Designing a Minibinder for Uridine Kinase

A tryptophan in a loop was the bulkiest residue of our site, on uridine kinase from Microbacteriaceae. Against this target we followed a helical minibinder of 75 residues.

The target sequence: MTDEYHGVAVGLADELLHNYPHGRVTAAIDALPGDPTAPLADALADELRGRGAWATRLTLGDEAAIAAFRSAGIAGFRAEEGDGILVVDGTGLHADGIVDIWNLSVWVSSDPEPDPRDPAARRYLIDADPPRRADAVVDISDPEEAVRRFSDWCVVPRRRR

The starting binder: RRELLAAALAEVQAFVEEVRADPADAEARTEAFQQRLIEKYGLSDFAVKELLKIGNQEGPDPAFVKNTYDTILDH

Structure prediction before any mutation:
């Protein structure tokens, strides 16, 4: 567990265990490529395990991995007996094809107004609007301390663009 | 009890369609709408936000809807 993520991980673990105290629970840690998602996901899983929860880690690094998880992996996880929390990190985790499986979703960003050159990344931001879709927004612009930001979470339709 | 949640979800879906058709002041309207649902159905802030997540999805997965109802009723 890295110290810069500890405070955020504690808060996220508090929220997960309070809101979803049993069952097969899923959490997503999402970012644009270039912002790391694994450190927070690991810190969260470690915090959950330290509290006696069964936590498992998975990385979905591309569209093929997401599609495979959506088509079969999630069902496999949900079919297991007993309580468990799956902490997933990756990119594109707020896309319409997968956003409906997360109990808690997190957007990690070093730039509050990202303007990526990659057309796929720009399209993802426009279509999914992760800072407004996510349950939590985590600012990692300071490499020494991750900070959860207050956000105006809002049901903003994404009918086009 | 599920019937109450289903009625609330129907209102959420209608509200989302309203905002999609006319997004003016969406954040303020959403906050006001959340407060109305809390009062009308006796729902917690958590429950209303969970229902809004479903309403904001295009063709939500029935399993996710069922899990959401179970979570709200258990919470």
């Amino acid at each position: 567990m890295t110290d810069e993520y500890h405070g955020v991980a504690v808060g996220l673990a508090d929220e997960l265990l309070h809101n979803y105290p049993h069952g097969r629970v899923t959490a997503a840690i999402d970012a644009l490529p270039g912002d790391p998602t694994a450190p927070l996901a690991d810190a969260l899983a470690d915090e959950l395990r330290g509290r006696g929860a069964w936590a498992t880690r998975l990385t979905l690094g591309d569209e093929a991995a997401i599609a495979a998880f959506r088509s079969a992996g999630i069902a496999g996880f949900r079919a297991e007996e007993g309580d468990g929390i799956l902490v997933v990190d990756g990119t594109g985790l707020h896309a319409d094809g997968i956003v409906d499986i997360w109990n808690l979703s997190v957007w990690v960003s070093s730039d509050p107004e990202p303007d990526p050159r990659d057309p796929a990344a720009r399209r993802y931001l426009i279509d999914a609007d992760p800072p407004r879709r996510a349950d939590a927004v985590v600012d990692i612009s300071d490499p020494e301390e991750a900070v959860r930001r207050f956000s105006d979470w809002c049901v903003v339709p994404r009918r086009r663009r | 009890r599920r019937e109450l949640l289903a009625a609330a979800l129907a209102e959420v879906q209608a509200f989302v369609e309203e905002v999609r058709a006319d997004p003016a002041d969406a954040e303020a309207r959403t906050e006001a709408f959340q407060q109305r649902l809390i009062e009308k159905y006796g729902l917690s802030d958590f429950a209303v936000k969970e229902l809004l997540k479903i309403g904001n999805q295009e063709g939500p997965d029935p399993a996710f809807v069922k899990n959401t109802y179970d979570t709200i009723l258990d919470h």

Every structure and every change in binding described here was predicted by computation, and none was measured. A script chose the mutations, all in the binder, and applied them to the best design so far, which we will call the working design. At the outset, the binder could not be placed reliably on the target.

1. Versus the working design, F46M/F64E was predicted to bind worse. Two aromatic rings gave way to a flexible methionine in helix 3 and a charged glutamate in helix 4. Losing nonpolar surface may have mattered, but neither design had a trustworthy placement, so no contact could be blamed.

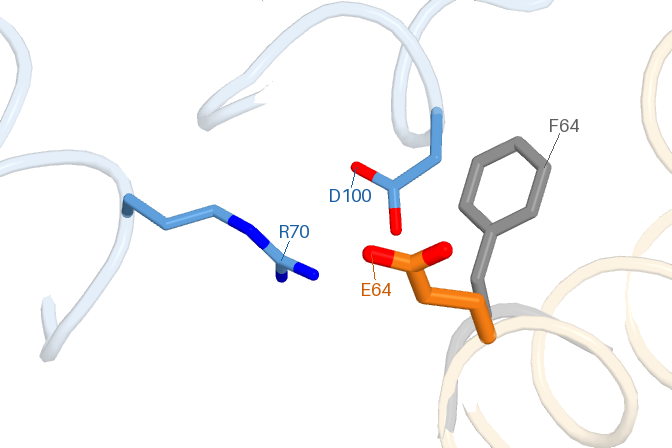
F64E near target R70 and D100, with the earlier binder laid onto the new pose, the old side chain in gray, the new one in orange and target residues in blue. In every panel, a dashed line is a polar contact in that particular model; only those that persist from model to model count as bonds in the text.

2. With F46L/F64W, binding was expected to decrease relative to the working design. This time both positions stayed hydrophobic, which hinted that greasiness alone was not enough at one or both. The binder's placement remained uncertain.

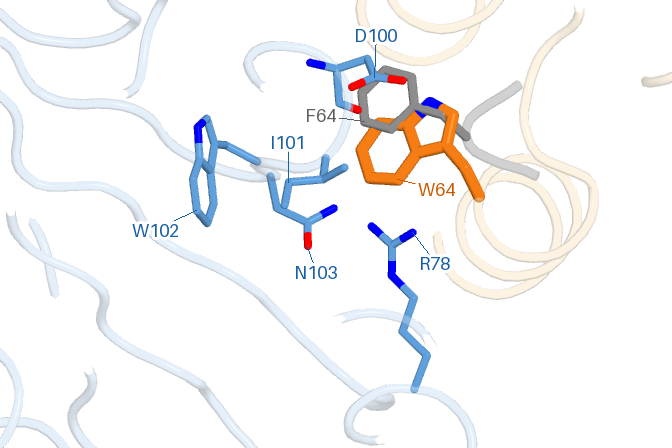
F64W beside target R78, D100, W102 and N103.

3. The A26L variant's predicted affinity stayed about level with that of the working design. It put a larger nonpolar side chain in helix 2, but no dependable interface emerged, and the alanine stayed.

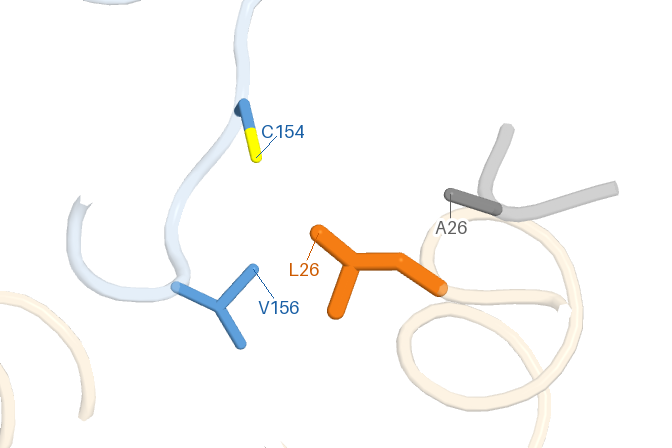
A26L with target C154 and V156.

4. For E17T/E58K, modelled binding was essentially unchanged. Removing an acid from helix 1 and reversing a charge in a loop made the binder more positive without settling where it sat. Neither mutation was kept.

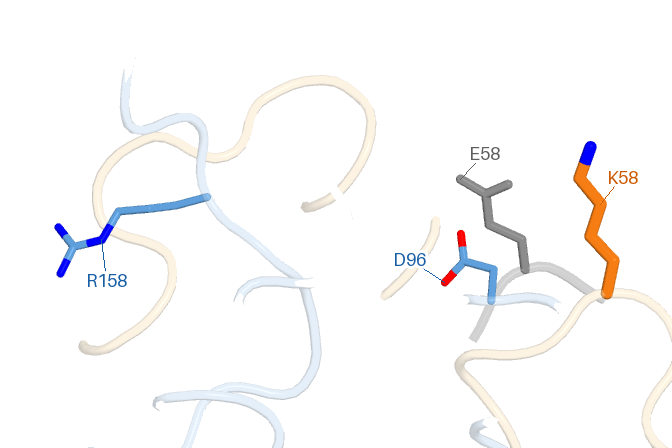
E58K with target D96 and R158.

5. Next came R20A/K53N, and its computed consequence for complex formation was a loss. Helices 1 and 3 each gave up a long, positive side chain. With the geometry still in doubt, contacts could not explain the result.

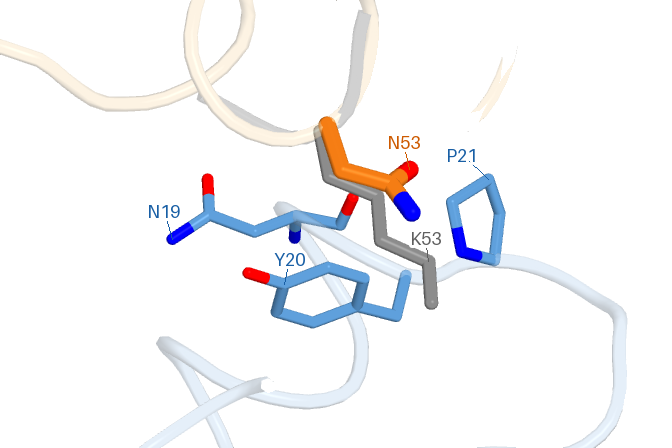
K53N near target N19, Y20 and P21, with the earlier binder laid onto the new pose.

6. With E27D/E50D introduced, predicted affinity fell. These acids, in helices 2 and 3, kept their charge but each became one carbon shorter. Reach may have mattered, or aspartate's poorer fit to a helix; there was no reliable complex to tell us.

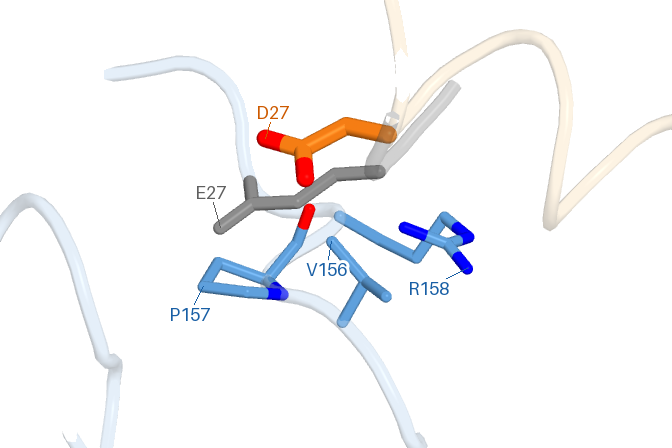
E27D near target V156, P157 and R158, with the earlier binder laid onto the new pose.

7. Compared with the working design, R20K was predicted to bind about equally well. Lysine preserved the positive charge in helix 1 and seemed an acceptable substitute, though the docking stayed unresolved. The arginine was retained.

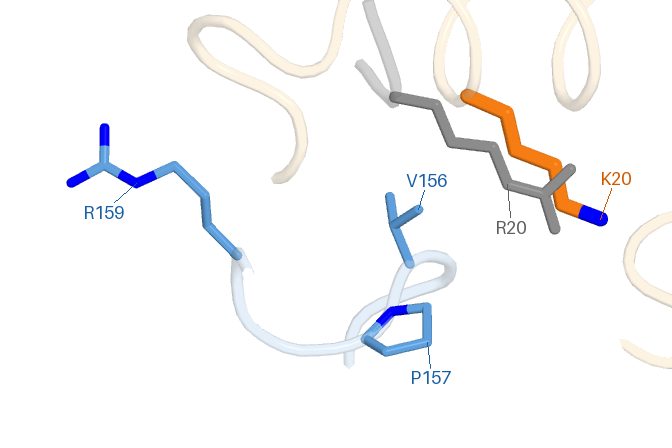
R20K with target V156, P157 and R159.

8. Once E50N was made, binding was expected to decrease. Again there were no dependable contacts, but this mutation stood alone. Both shorter replacements at this helix 3 position had now appeared in poorer variants, suggesting that glutamate's length or helical preference was useful, perhaps along with its charge.

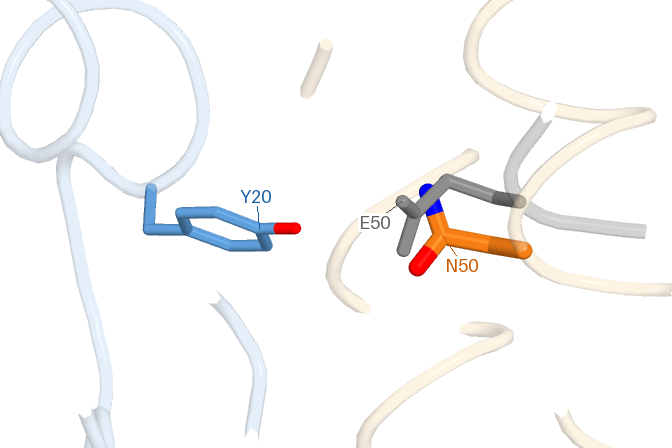
E50N beside target Y20.

9. The T71N variant's predicted affinity rose far above that of the working design, still our starting sequence. For the first time, the binder took up a well-defined position. N71, in helix 4, lay against target Y20, P21 and H22 and formed a hydrogen bond to the H22 backbone. Asparagine's amide reaches farther than threonine's hydroxyl, which plausibly suited the exposed backbone of this loop. T71N was carried forward.

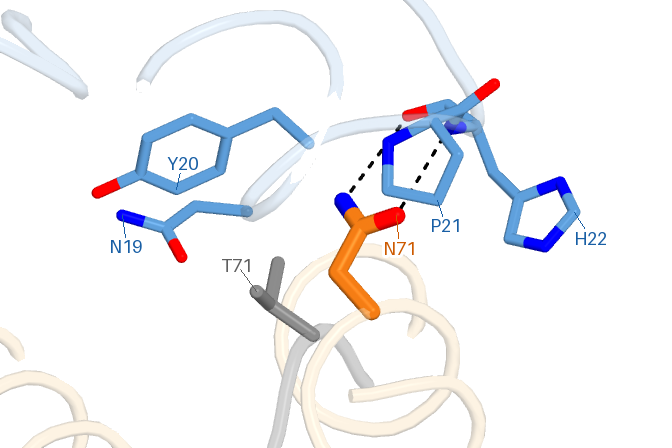
T71N with target N19, Y20, P21 and H22.

10. For F15H/F64Y, modelled binding improved. In helix 1, F15 had rested against target P157, which H15 only grazed. In helix 4, Y64 preserved the ring's contact with target R78 and added a hydrogen bond to target N103. Elsewhere, binder K53 gained a hydrogen bond to the target's W102 backbone, binder Q57 gained one to target R78, and binder N56 met target D100, while binder N56, N67 and H75 each lost a hydrogen bond. The new hydroxyl was an attractive explanation, but this pair could not assign the credit. Both mutations joined the working design.

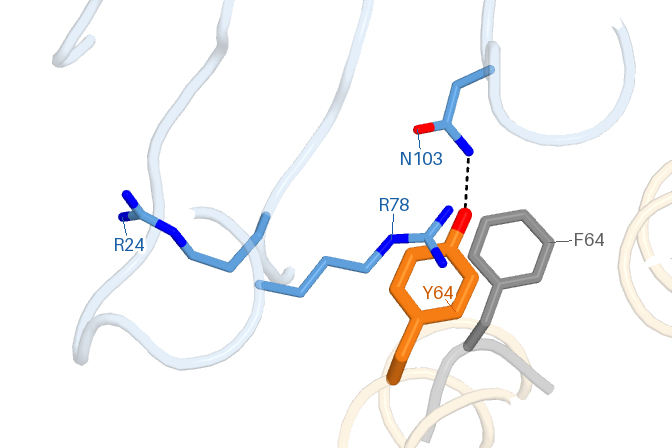
F64Y with target R24, R78 and N103.

11. For K49R/Q57A, both in helix 3, the computed consequence was a loss of binding. R49 still touched target W153 and V155, but lacked lysine's salt bridge to target D135. A57 stayed against target D100, but glutamine's hydrogen bonds to that residue's backbone and to target R78 disappeared. Binder K53 and Y64 lost hydrogen bonds too. Either mutation could have been responsible, and both were dropped. Notice that conserving a charge did not conserve its salt bridge.

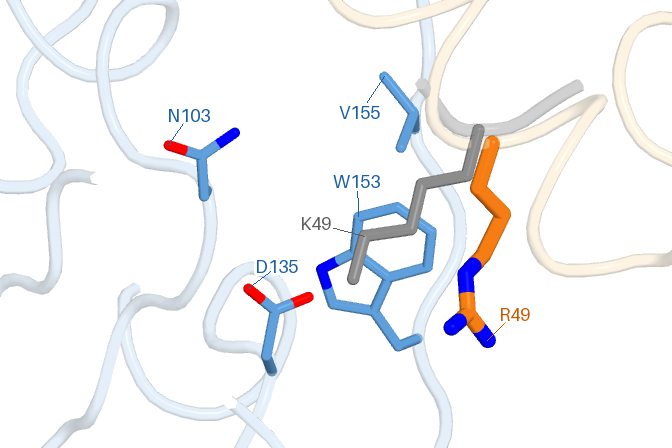
K49R with target N103, D135, W153 and V155.

12. With Q13E/P60A introduced, predicted affinity rose. Neither position, one in helix 1 and one in a loop, made steady contact with the target before or after. The binder shifted, its V16 and V19 leaving target P157 and its R20 losing a hydrogen bond to the target's R158 backbone. Those contacts did not explain the gain, which may have come indirectly through charge or loop shape. Both mutations were carried forward.

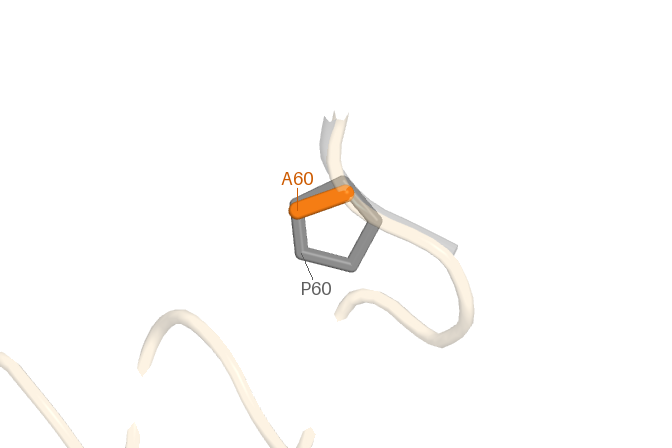
P60A, with no target residue close enough to be drawn.

13. Versus the working design, Q57H/Y64F was predicted to bind far worse. H57 still formed hydrogen bonds to target R78 and D100, but lost glutamine's contact with target I101. F64 remained against target R78, without a hydroxyl to offer target N103. As the binder shifted, its E50 also lost a bond to N103, and its K53 exchanged the bond to target W102 for a salt bridge with target D135. The new contacts apparently did not compensate, and the pair was set aside.

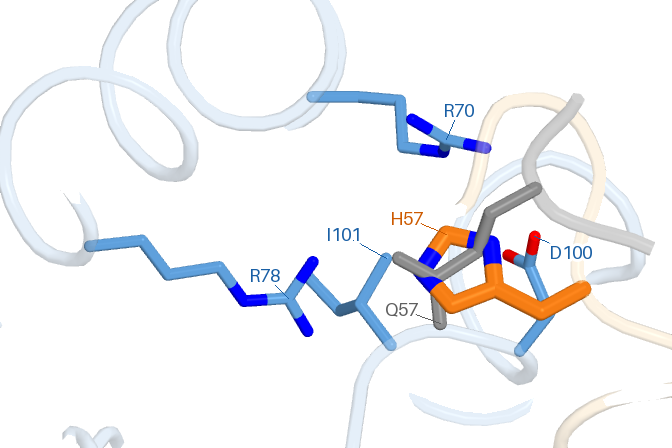
Q57H with target R70, R78, D100 and I101.

14. Once E50Q/Y64H was made, binding was expected to decrease sharply. In the working design, binder E50 formed hydrogen bonds to target Y20 and N103, and binder Y64 also bonded to N103. The variant could no longer be placed with confidence. Altering two partners of the same asparagine may have undone the interface, though their shares could not be separated. Neither mutation was kept.

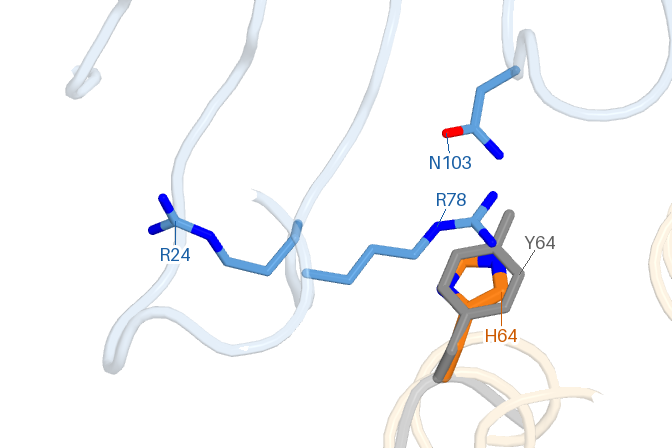
Y64H near target R24, R78 and N103, with the variant laid onto the earlier design's pose.

15. The Q57M/N71H variant's predicted affinity sank far below that of the working design. The binder sat differently on the target. M57 touched target V99 and D100 but made none of glutamine's hydrogen bonds. H71 lay against target Y20 and G23 and bonded to the target backbone at R24 instead of H22. The two original amides probably suited these backbone groups better, although neither was tested alone here, and both stayed.

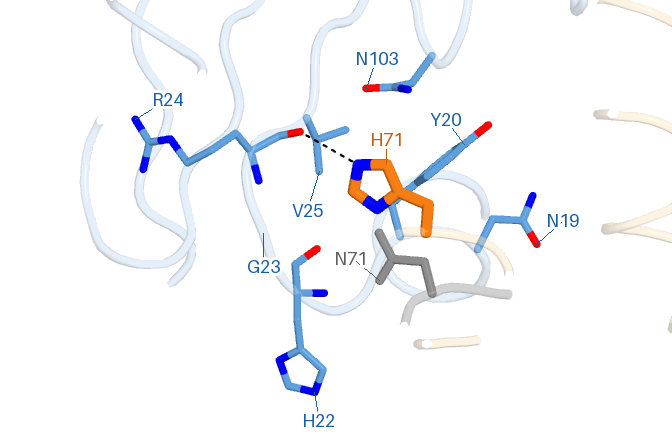
N71H with target Y20, H22, G23, R24 and their neighbors.

16. For Y64F alone, modelled binding deteriorated greatly. The ring still met target R78, but the hydrogen bond to target N103 went with the hydroxyl. The binder shifted, its E50 losing a bond to target N103 and its Q57 one to target R78, while contacts formed with target V156 and P157. This variant isolated the hydroxyl, and suggested that it held a wider polar network in register. Its removal might also have sufficed for the loss in variant 13. The tyrosine stayed.

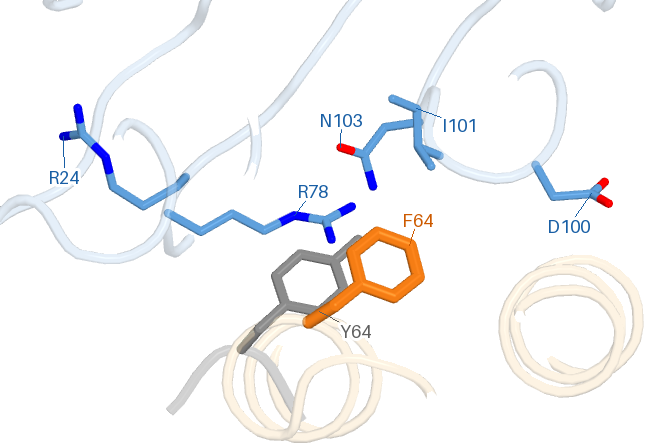
Y64F with target R24, R78, D100, I101 and N103.

The best design overall was variant 12, carrying Q13E/F15H/P60A/F64Y/T71N. It was predicted to bind far better than the start, with a confidently modelled interface.

Its sequence: RRELLAAALAEVEAHVEEVRADPADAEARTEAFQQRLIEKYGLSDFAVKELLKIGNQEGADPAYVKNTYDNILDH

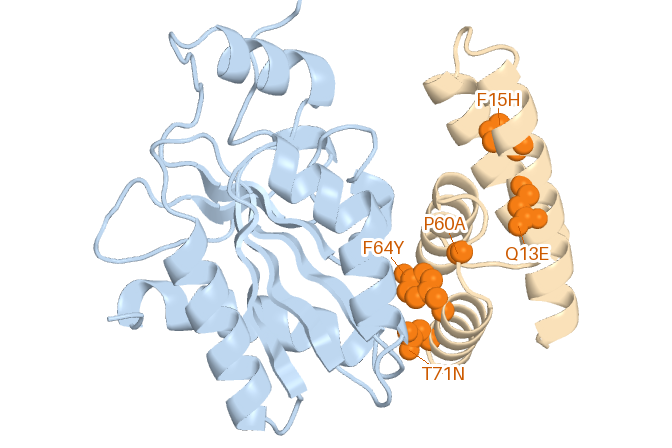
The whole final complex, with the target in pale blue, the binder in pale orange and side chains that differ from the start as orange spheres.

So what did this target want from a binder? The predictions favored polar side chains of suitable reach, presented mainly by helices 3 and 4. The clearest evidence was for asparagine at binder position 71, bonding to the target's H22 backbone, and tyrosine at 64, laying its ring against target R78 and its hydroxyl toward target N103. They also favored glutamate at 50, reaching target Y20 and N103, and, on the evidence of paired mutations only, glutamine at 57, linking target R78 with the target's D100 backbone.

Around that center lay contacts never tested individually. Binder F46 covered target N19 and Y20, binder K53 bonded to the target backbone at W102 and N103, and binder E27 formed a salt bridge with target R132. Binder D74 and H75 bonded to target H22 and N19, respectively.

The predictions argued against removing the hydroxyl at binder position 64, shortening the acid at 50 and, less directly, replacing the amides at 57 and 71. Even conservative substitutions could be costly in these models when they disturbed the hydrogen bonds around target N103.